A single glutamine, set in a loop beside an acidic helix, meets both chains of the starting antibody Fv. It belongs to the target, a DUF2867 domain-containing protein from Actinoplanes.

Target sequence: MRQVAVTDPVALAKAGDYADAFEARLAEPDQRTPEEWVRDGLADSPPAVKRIVRLLGFRPGDGQPGQISGLRIVESTAEVVRLETSLRLLRVVMVGRRLDPTRRTLTTVLFFHRPVLARLVWRLIAPRHRRTAMRIVAGGVQSG

Starting Fv: VH: EVQLLESGGGLVQPGGSLRLSCAASGFTSSIKTMNWVRQAPGKGLEWVSSIYVSSGYTYYADSVKGRFTISRDNSKNTLYLQMNSLRAEDTAVYYCAGFIAKRNKEVWGQGTTVTVSS VL: DIQMTQSPSSLSASVGDRVTITCRSSQRIVGALNWYQQKPGKAPKLLIFVVSYLQSGVPSRFRGSGSETDFTLTISGLQPEDSATYYCQQRYTNPRTFGGGTKVEIK

Co-folded model of the target and the binder:
């Protein structure tokens, strides 16, 4: 898995303040839907990452319908999951997408409510976000 | 290696309740999703309920929604299915199944029989 | 809900025969189609996932194919141990639904 150019249609249409994308190429298909492997990945986040997201204002749901870890499910099909939430400093859009049986992406788009403060805060946490996004898109399966 | 063992089946009257258990052993931390699947006598397979182990999210078939509750005790590696307001059409062998993302592996128990009859 | 229509409901064939089982979904499921084998008195076993990918330990005589709404399971060179009931399942949406099954008997 690796960082790639942001090409997801949802991300391109939204013109965010920050965006990144990660692609996994799998040795064999993951039979889970995007919602399923994103849910599993977010739920398995390291404690340090969970503390950071709580400081940003996330309130992870405890199995609440229509949400994954406090992010609202706006769209969920066998090909895509789109998650959104708005926090005090920033708005988050995450898109998990199956490109074909063995390729998938996880795209993150941020909109800063307080651009100076939010950008500074994001600079400090972005490396952990990128490592977490790569782990999520890999989903505990074998790379191809 | 993961192994699953169901228990708690039996004979119950319509309107009654029963709780099924599925004990998991082996490398149970690899399980991402646990499921109940049932099979009425002489009939095909029907998915009943799922729980996503890490998040706790649950899903139910419409035929059991509101009457059945799936849950898991992580300390005991045990999956439960609480069945309330049982009906004759709930009569089936109930299988516990686990999904492991690596290699798309599925592990199934041997099943436990539930009979709902007057 | 997505209905899965499976045919035939049963078939009888000889050892060495080529057997084809079909499964049709009520809507496009974009490759989220599994095949299961169930022998009498046993739990189901996953044979094929994502239309055409064989699970570890499944003999190469089993082959899955299809797209959109029409899917097939083919057994080339039927063996005595293949006597079982075969189910397709969609995993595209909840509720996950199975086909009605195809019982394969050896003559």
């Amino acid at each position: 898995m690796r960082q790639v150019a942001v090409t997801d249609p949802v991300a391109l249409a939204k013109a965010g303040d920050y965006a990144d994308a990660f692609e996994a190429r799998l040795a064999e298909p993951d039979q889970r839907t995007p919602e399923e492997w994103v849910r599993d990945g977010l739920a398995d986040s390291p404690p340090a990452v969970k503390r950071i997201v709580r400081l940003l204002g996330f309130r992870p749901g405890d199995g609440q319908p229509g949400q994954i870890s406090g992010l609202r499910i706006v769209e969920s099909t066998a090909e895509v999951v789109r998650l959104e939430t708005s926090l005090r400093l920033l708005r988050v859009v995450m898109v998990g997408r199956r490109l074909d049986p063995t390729r998938r992406t996880l795209t993150t788009v941020l909109f800063f409510h307080r651009p100076v403060l939010a950008r500074l805060v994001w600079r400090l946490i972005a490396p952990r976000h990128r490592r977490t996004a790569m782990r999520i898109v890999a989903g505990g399966v074998q790379s191809g | 290696e993961v192994q699953l063992l169901e228990s708690g089946g039996g004979l119950v009257q319509p309107g009654g309740s029963l709780r099924l258990s599925c004990a998991a052993s082996g490398f149970t931390s690899s399980i991402k999703t646990m499921n109940w699947v049932r099979q009425a006598p002489g009939k095909g397979l029907e998915w009943v309920s799922s729980i996503y182990v890490s998040s706790g999210y649950t899903y139910y078939a419409d035929s059991v929604k509101g009457r059945f509750t799936i849950s898991r005790d992580n300390s005991k590696n045990t999956l439960y299915l609480q069945m309330n307001s049982l009906r004759a059409e709930d009569t089936a062998v109930y299988y516990c199944a686990g999904f492991i993302a690596k290699r798309n592996k599925e592990v199934w128990g041997q099943g436990t029989t539930v009979t709902v009859s007057s | 809900d997505i209905q899965m229509t499976q045919s035939p409901s049963s078939l009888s064939a000889s050892v060495g025969d080529r057997v084809t089982i079909t499964c049709r979904s009520s809507q496009r499921i974009v490759g989220a189609l599994n095949w299961y084998q169930q022998k009498p008195g046993k739990a189901p076993k996953l044979l094929i996932f994502v239309v055409s990918y064989l699970q570890s330990g499944v003999p190469s005589r089993f082959r899955g194919s299809g797209s959109e709404t029409d899917f097939t399971l083919t057994i080339s060179g039927l063996q005595p141990e293949d006597s079982a009931t075969y189910y397709c399942q969609q995993r595209y949406t909840n509720p996950r639904t199975f086909g009605g099954g195809t019982k394969v008997e050896i003559k």

Antibody residues are marked HC (heavy chain) or LC (light chain) and numbered sequentially along each chain; unmarked residues are the target's. Structures and binding changes alike come from a model and its scoring, not from experiment.

The glutamine, Q31, lies among HC F99, HC N104, LC N34, LC V50 and LC R91, while nearby P29 rests against LC F49, LC V50 and LC Y53. The helix presents E35, E36, R39, D40 and D44, mostly to the heavy chain. Each round mutates the best design so far, called the template.

## Round 1: LC 49 and 53

LC F49Q/Y53F produces a large predicted loss, and the template stays. Both original rings lie against P29, a favorable arrangement for proline. The variant cannot be placed reliably, so its contacts are unknown. Losing the LC F49 ring is a plausible cause, although the missing tyrosine hydroxyl may also matter.

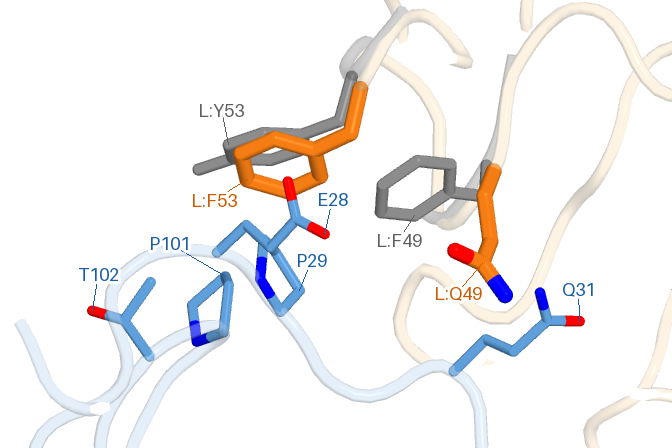
LC F49Q/Y53F laid onto the template's pose near P29, Q31 and P101, with old side chains gray, new ones orange and target residues blue. Each close-up shows one of several predicted models, with close polar atoms joined by dashes; some don't hold up in repeat predictions, and the text doesn't count them.

## Round 2: HC 99 and LC 49

HC F99N/LC F49L is far inferior by the score and is discarded. In the template, HC F99 covers Q31 and R32, and LC F49 covers P29. Again no dependable pose emerges. Both rounds so far remove LC F49, which suggests that its flat ring matters, but neither tests it alone.

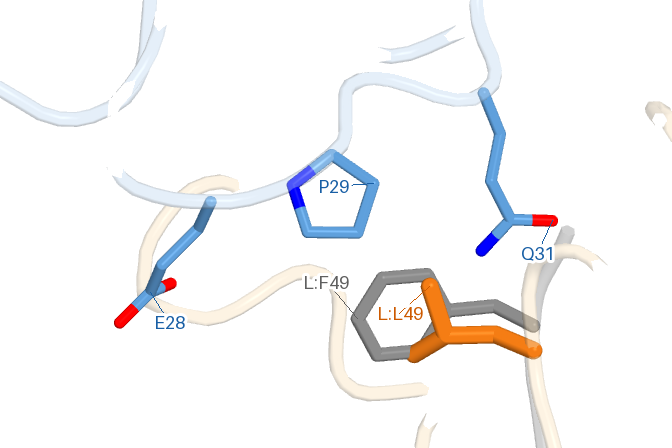
LC F49L beside target E28, P29 and Q31.

## Round 3: HC 54 and LC 94

With HC S54G/LC N94T, predicted affinity rises, and the variant becomes the template. The serine touches A43 and hydrogen-bonds to D44, whereas glycine only grazes A43. LC 94 has no lasting target contact in either form. The contacts do not explain the gain; glycine may let CDR-H2 turn with less strain.

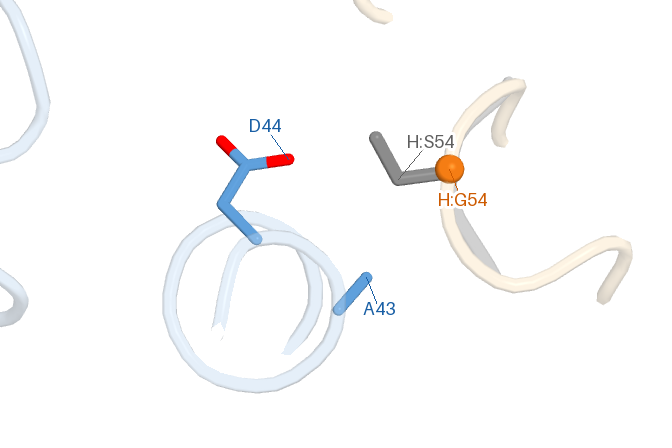
HC S54G next to target A43 and D44.

## Round 4: HC 55 and 105

HC S55D/K105R is predicted to stabilize the complex, and both mutations are kept. The serine simply rests against R39. Aspartate adds a salt bridge to that arginine, contacts G61 and G63, and forms a main-chain hydrogen bond with G63. Since neither residue at HC 105 engages the target steadily, the new charge pair is the likelier cause, though it is not tested separately.

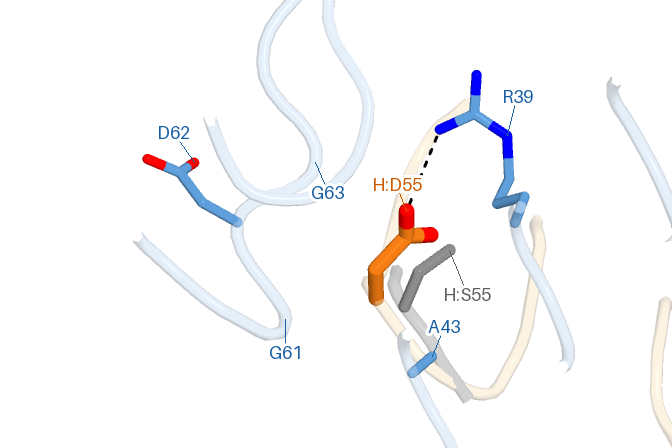
HC S55D with target R39, G61 and G63.

## Round 5: HC 55 and LC 50

Predicted affinity falls sharply with HC D55E/LC V50S, so the template is unchanged. Glutamate, one methylene longer than aspartate, leaves R39, G61 and G63 and hydrogen-bonds to S69. Where LC V50 sits against P29 and Q31, serine only brushes Q31 and P101.

Elsewhere, HC Y57 gains contacts, but HC Y52 loses E36 and LC R91 loses its bond to the Q31 backbone. The longer acid, the smaller and more polar serine, or both appear to shift the interface away from its central contacts.

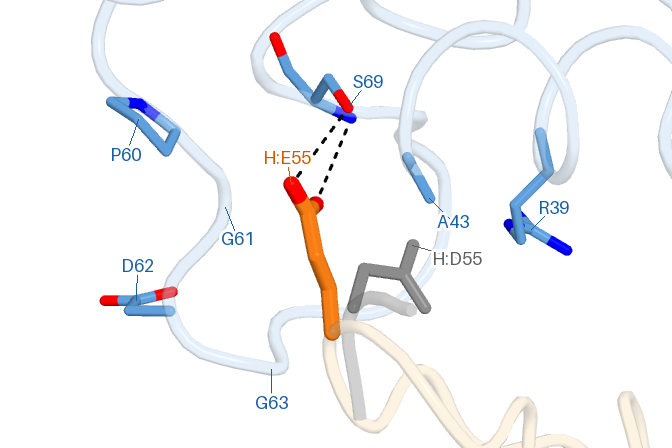
HC D55E among target R39, G61, G63 and S69.

## Round 6: HC 52 and 106

HC Y52L/E106D is predicted to destabilize the complex greatly and is dropped. The tyrosine lies across E36 and R39 and hydrogen-bonds to E36; leucine retains only R39. At HC 106, the shorter acid gives up a faint contact with Q31, and LC R91 also loses its hold on that glutamine. The tyrosine ring may help seat the antibody on the helix, but either mutation could contribute.

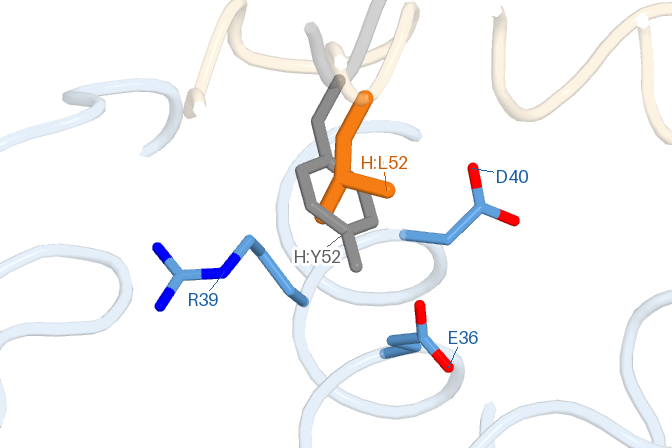
HC Y52L facing target E36, R39 and D40.

## Round 7: HC 106 and LC 31

HC E106W/LC G31D gives a predicted gain and becomes the template. Tryptophan hydrogen-bonds to Q31, which the glutamate hardly reaches. LC D31 forms a salt bridge with R98, where glycine has no stable contact.

Around them, HC N104 gains hydrogen bonds to E28 and Q31, and LC F49 closes against Q31, while LC N34 and LC V50 release it and HC D55 loses its packing with G63. Both mutations supply a complementary partner for a polar target residue, so either may be responsible.

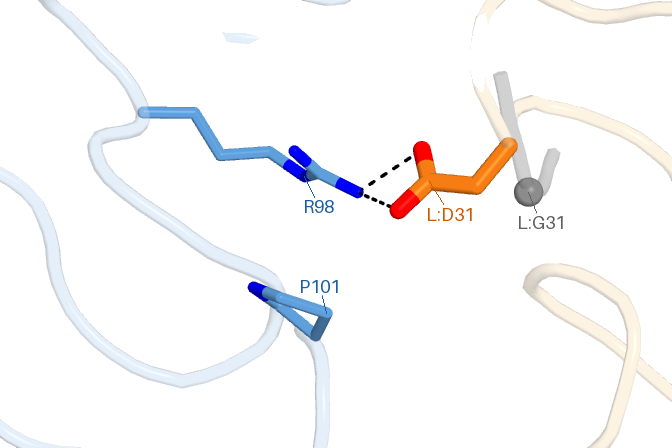
LC G31D near target R98 and P101.

## Round 8: HC 58 and LC 92

HC T58P/LC Y92L is inferior by the score and is set aside. LC Y92 spans T77, A78 and E79, with a main-chain hydrogen bond to A78 and a further bond to E79. Leucine reaches only A78. HC 58 makes no persistent contact before or after, yet HC D55 and HC Y57 both lose packing against R39. Proline may distort CDR-H2, and leucine may fit its patch less well than a flat ring.

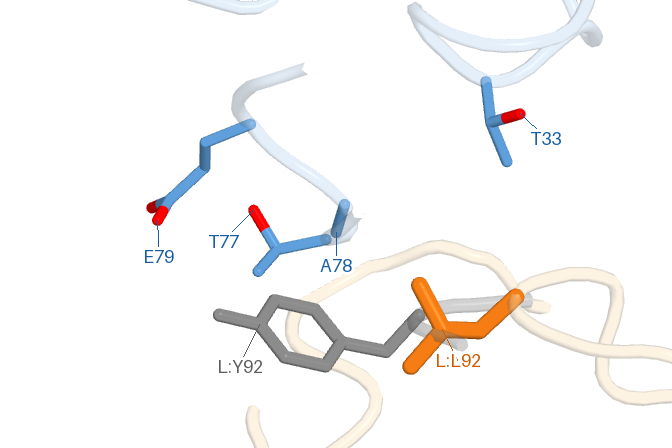
LC Y92L alongside target T77, A78 and E79.

## Round 9: HC 32 and LC 30

HC K32R/LC V30T leaves predicted affinity about level, and the template stands. The lysine already touches D40 and pairs with D44. Arginine preserves these contacts and adds a salt bridge to D40 and a hydrogen bond to its backbone. Threonine meets E79 as valine does. The extra polar bonds may only repay the cost of displacing water.

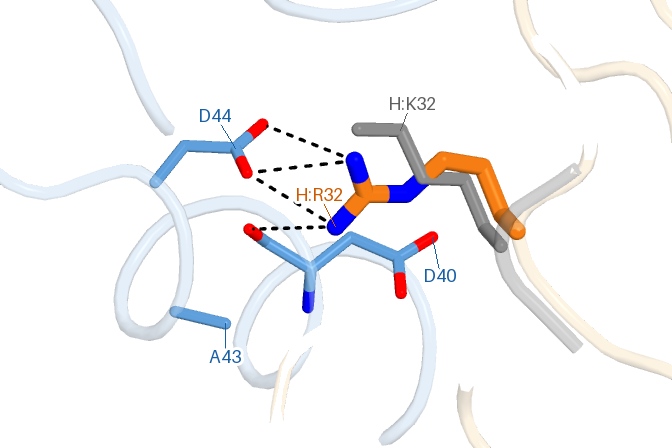
HC K32R opposite target D40, A43 and D44.

## Round 10: HC 58 and 99

By the score, HC T58S/F99L is comparable to the template, and it is not adopted. Leucine covers Q31 and R32 as phenylalanine does, while HC 58 still has no steady partner. HC D55 regains G63 and HC A101 meets R32, but HC Y52 loses its hydrogen bond to E36. A nonpolar side chain appears sufficient at HC 99, even without a ring.

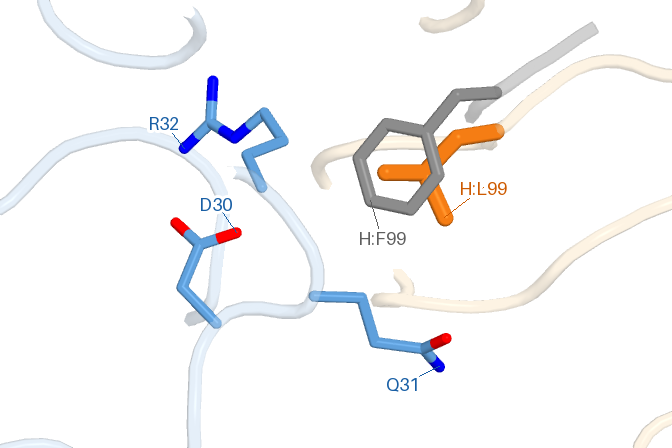
HC F99L beside target D30, Q31 and R32.

## Round 11: HC 54 and 104

HC G54L/N104E brings a predicted loss and is rejected. HC N104 lies against Q31 and hydrogen-bonds to E28 and the backbones of P29 and Q31. Glutamate keeps only a bond from its own backbone to Q31, and it places negative charge near E28 and D30.

Leucine at HC 54 gains packing with A43 and D44. Repulsion and lost hydrogen bonds at HC 104 offer the simplest explanation, although replacing the glycine could also carry a cost.

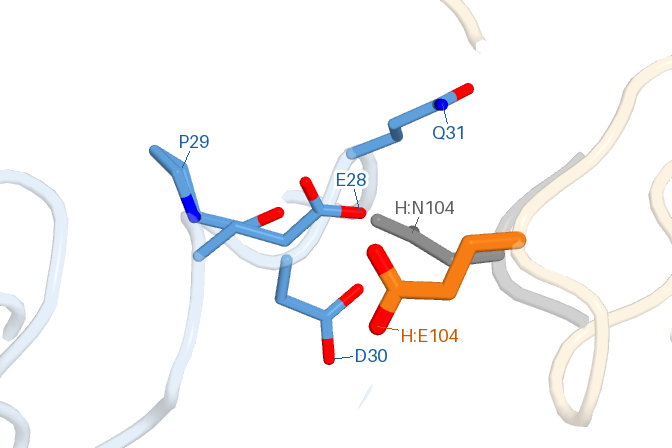
HC N104E at the target loop from E28 to Q31.

## Round 12: LC 92 and 96

LC Y92H/R96H makes little difference to predicted binding, so the template is retained. LC H92 loses E79 but keeps T77, A78 and the main-chain bond to A78. LC H96 exchanges a salt bridge with E36 for glancing contacts with T33 and E36. Unless the mutations offset each other, neither that bridge nor the E79 bond seems essential. Comparison with leucine in round 8 suggests that a ring suits LC 92.

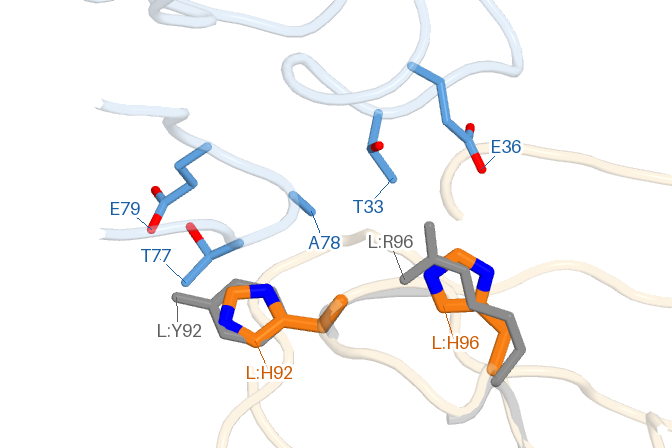
LC Y92H/R96H with target T33, E36, T77, A78 and E79.

## Round 13: LC 30 and 50

With LC V30Y/V50R, predicted affinity falls, and neither mutation is kept. Tyrosine loses the valine's contact with E79. At LC 50, arginine retains P29, gives up P101 and hydrogen-bonds to the backbones of D30 and R32, but it presses against the similarly charged R98.

LC D31 also ends up near the acidic E79, and LC Y92 loses its hydrogen bonds to A78 and E79. Added bulk and like charges probably outweigh the new bonds.

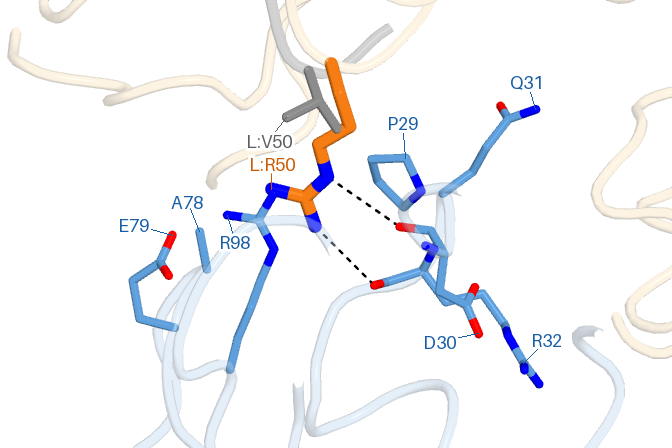
LC V50R among target P29, D30, R32 and R98.

## Round 14: HC 58 and LC 51

HC T58A/LC V51A is roughly neutral by the score, and the template remains. Neither position holds a steady target contact in either form. HC Y52 again loses its hydrogen bond to E36 without evident penalty, which suggests that its packing matters more than its hydroxyl.

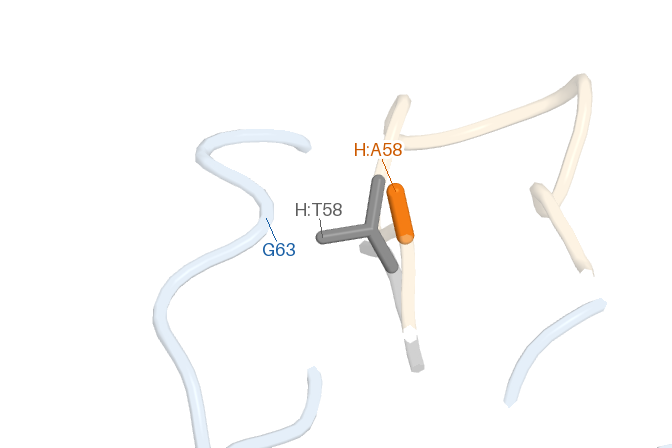
HC T58A shown with target G63.

## The resulting design

The best design is the template from round 7, carrying HC S54G/S55D/K105R/E106W and LC G31D/N94T. It is far superior to the starting Fv by the score, and its interface is predicted with confidence.

Final Fv: VH: EVQLLESGGGLVQPGGSLRLSCAASGFTSSIKTMNWVRQAPGKGLEWVSSIYVGDGYTYYADSVKGRFTISRDNSKNTLYLQMNSLRAEDTAVYYCAGFIAKRNRWVWGQGTTVTVSS VL: DIQMTQSPSSLSASVGDRVTITCRSSQRIVDALNWYQQKPGKAPKLLIFVVSYLQSGVPSRFRGSGSETDFTLTISGLQPEDSATYYCQQRYTTPRTFGGGTKVEIK

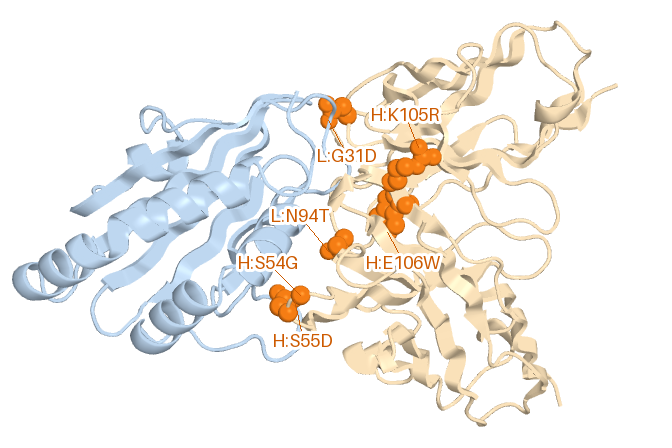
The whole final complex, with the target pale blue, the antibody pale orange and side chains that differ from the start as orange spheres.

## What the target asks of a binder

The predictions favor a binder that encloses P29 and Q31. Aromatic rings at LC 49 and LC 53, a compact valine at LC 50, and phenylalanine or leucine at HC 99 supply the packing. HC N104, HC W106 and LC R91 supply hydrogen bonds.

Along the helix, the favored arrangement has tyrosine at HC 52 over E36 and R39, a short acid at HC 55 for R39, and lysine or arginine at HC 32 for D44, with glycine at HC 54. On the light chain, aspartate at LC 31 complements R98, and tyrosine or histidine at LC 92 lies along T77 and A78. Because the mutations come in pairs, these individual preferences remain inferences.

The predictions disfavor variants that remove the rings at LC 49 or HC 52, lengthen the acid at HC 55, or put proline at HC 58. They also argue against an acid at HC 104, beside E28 and D30, and an arginine at LC 50, beside R98. Although the site is largely acidic, each charge on the binder is best chosen for its nearest target neighbors.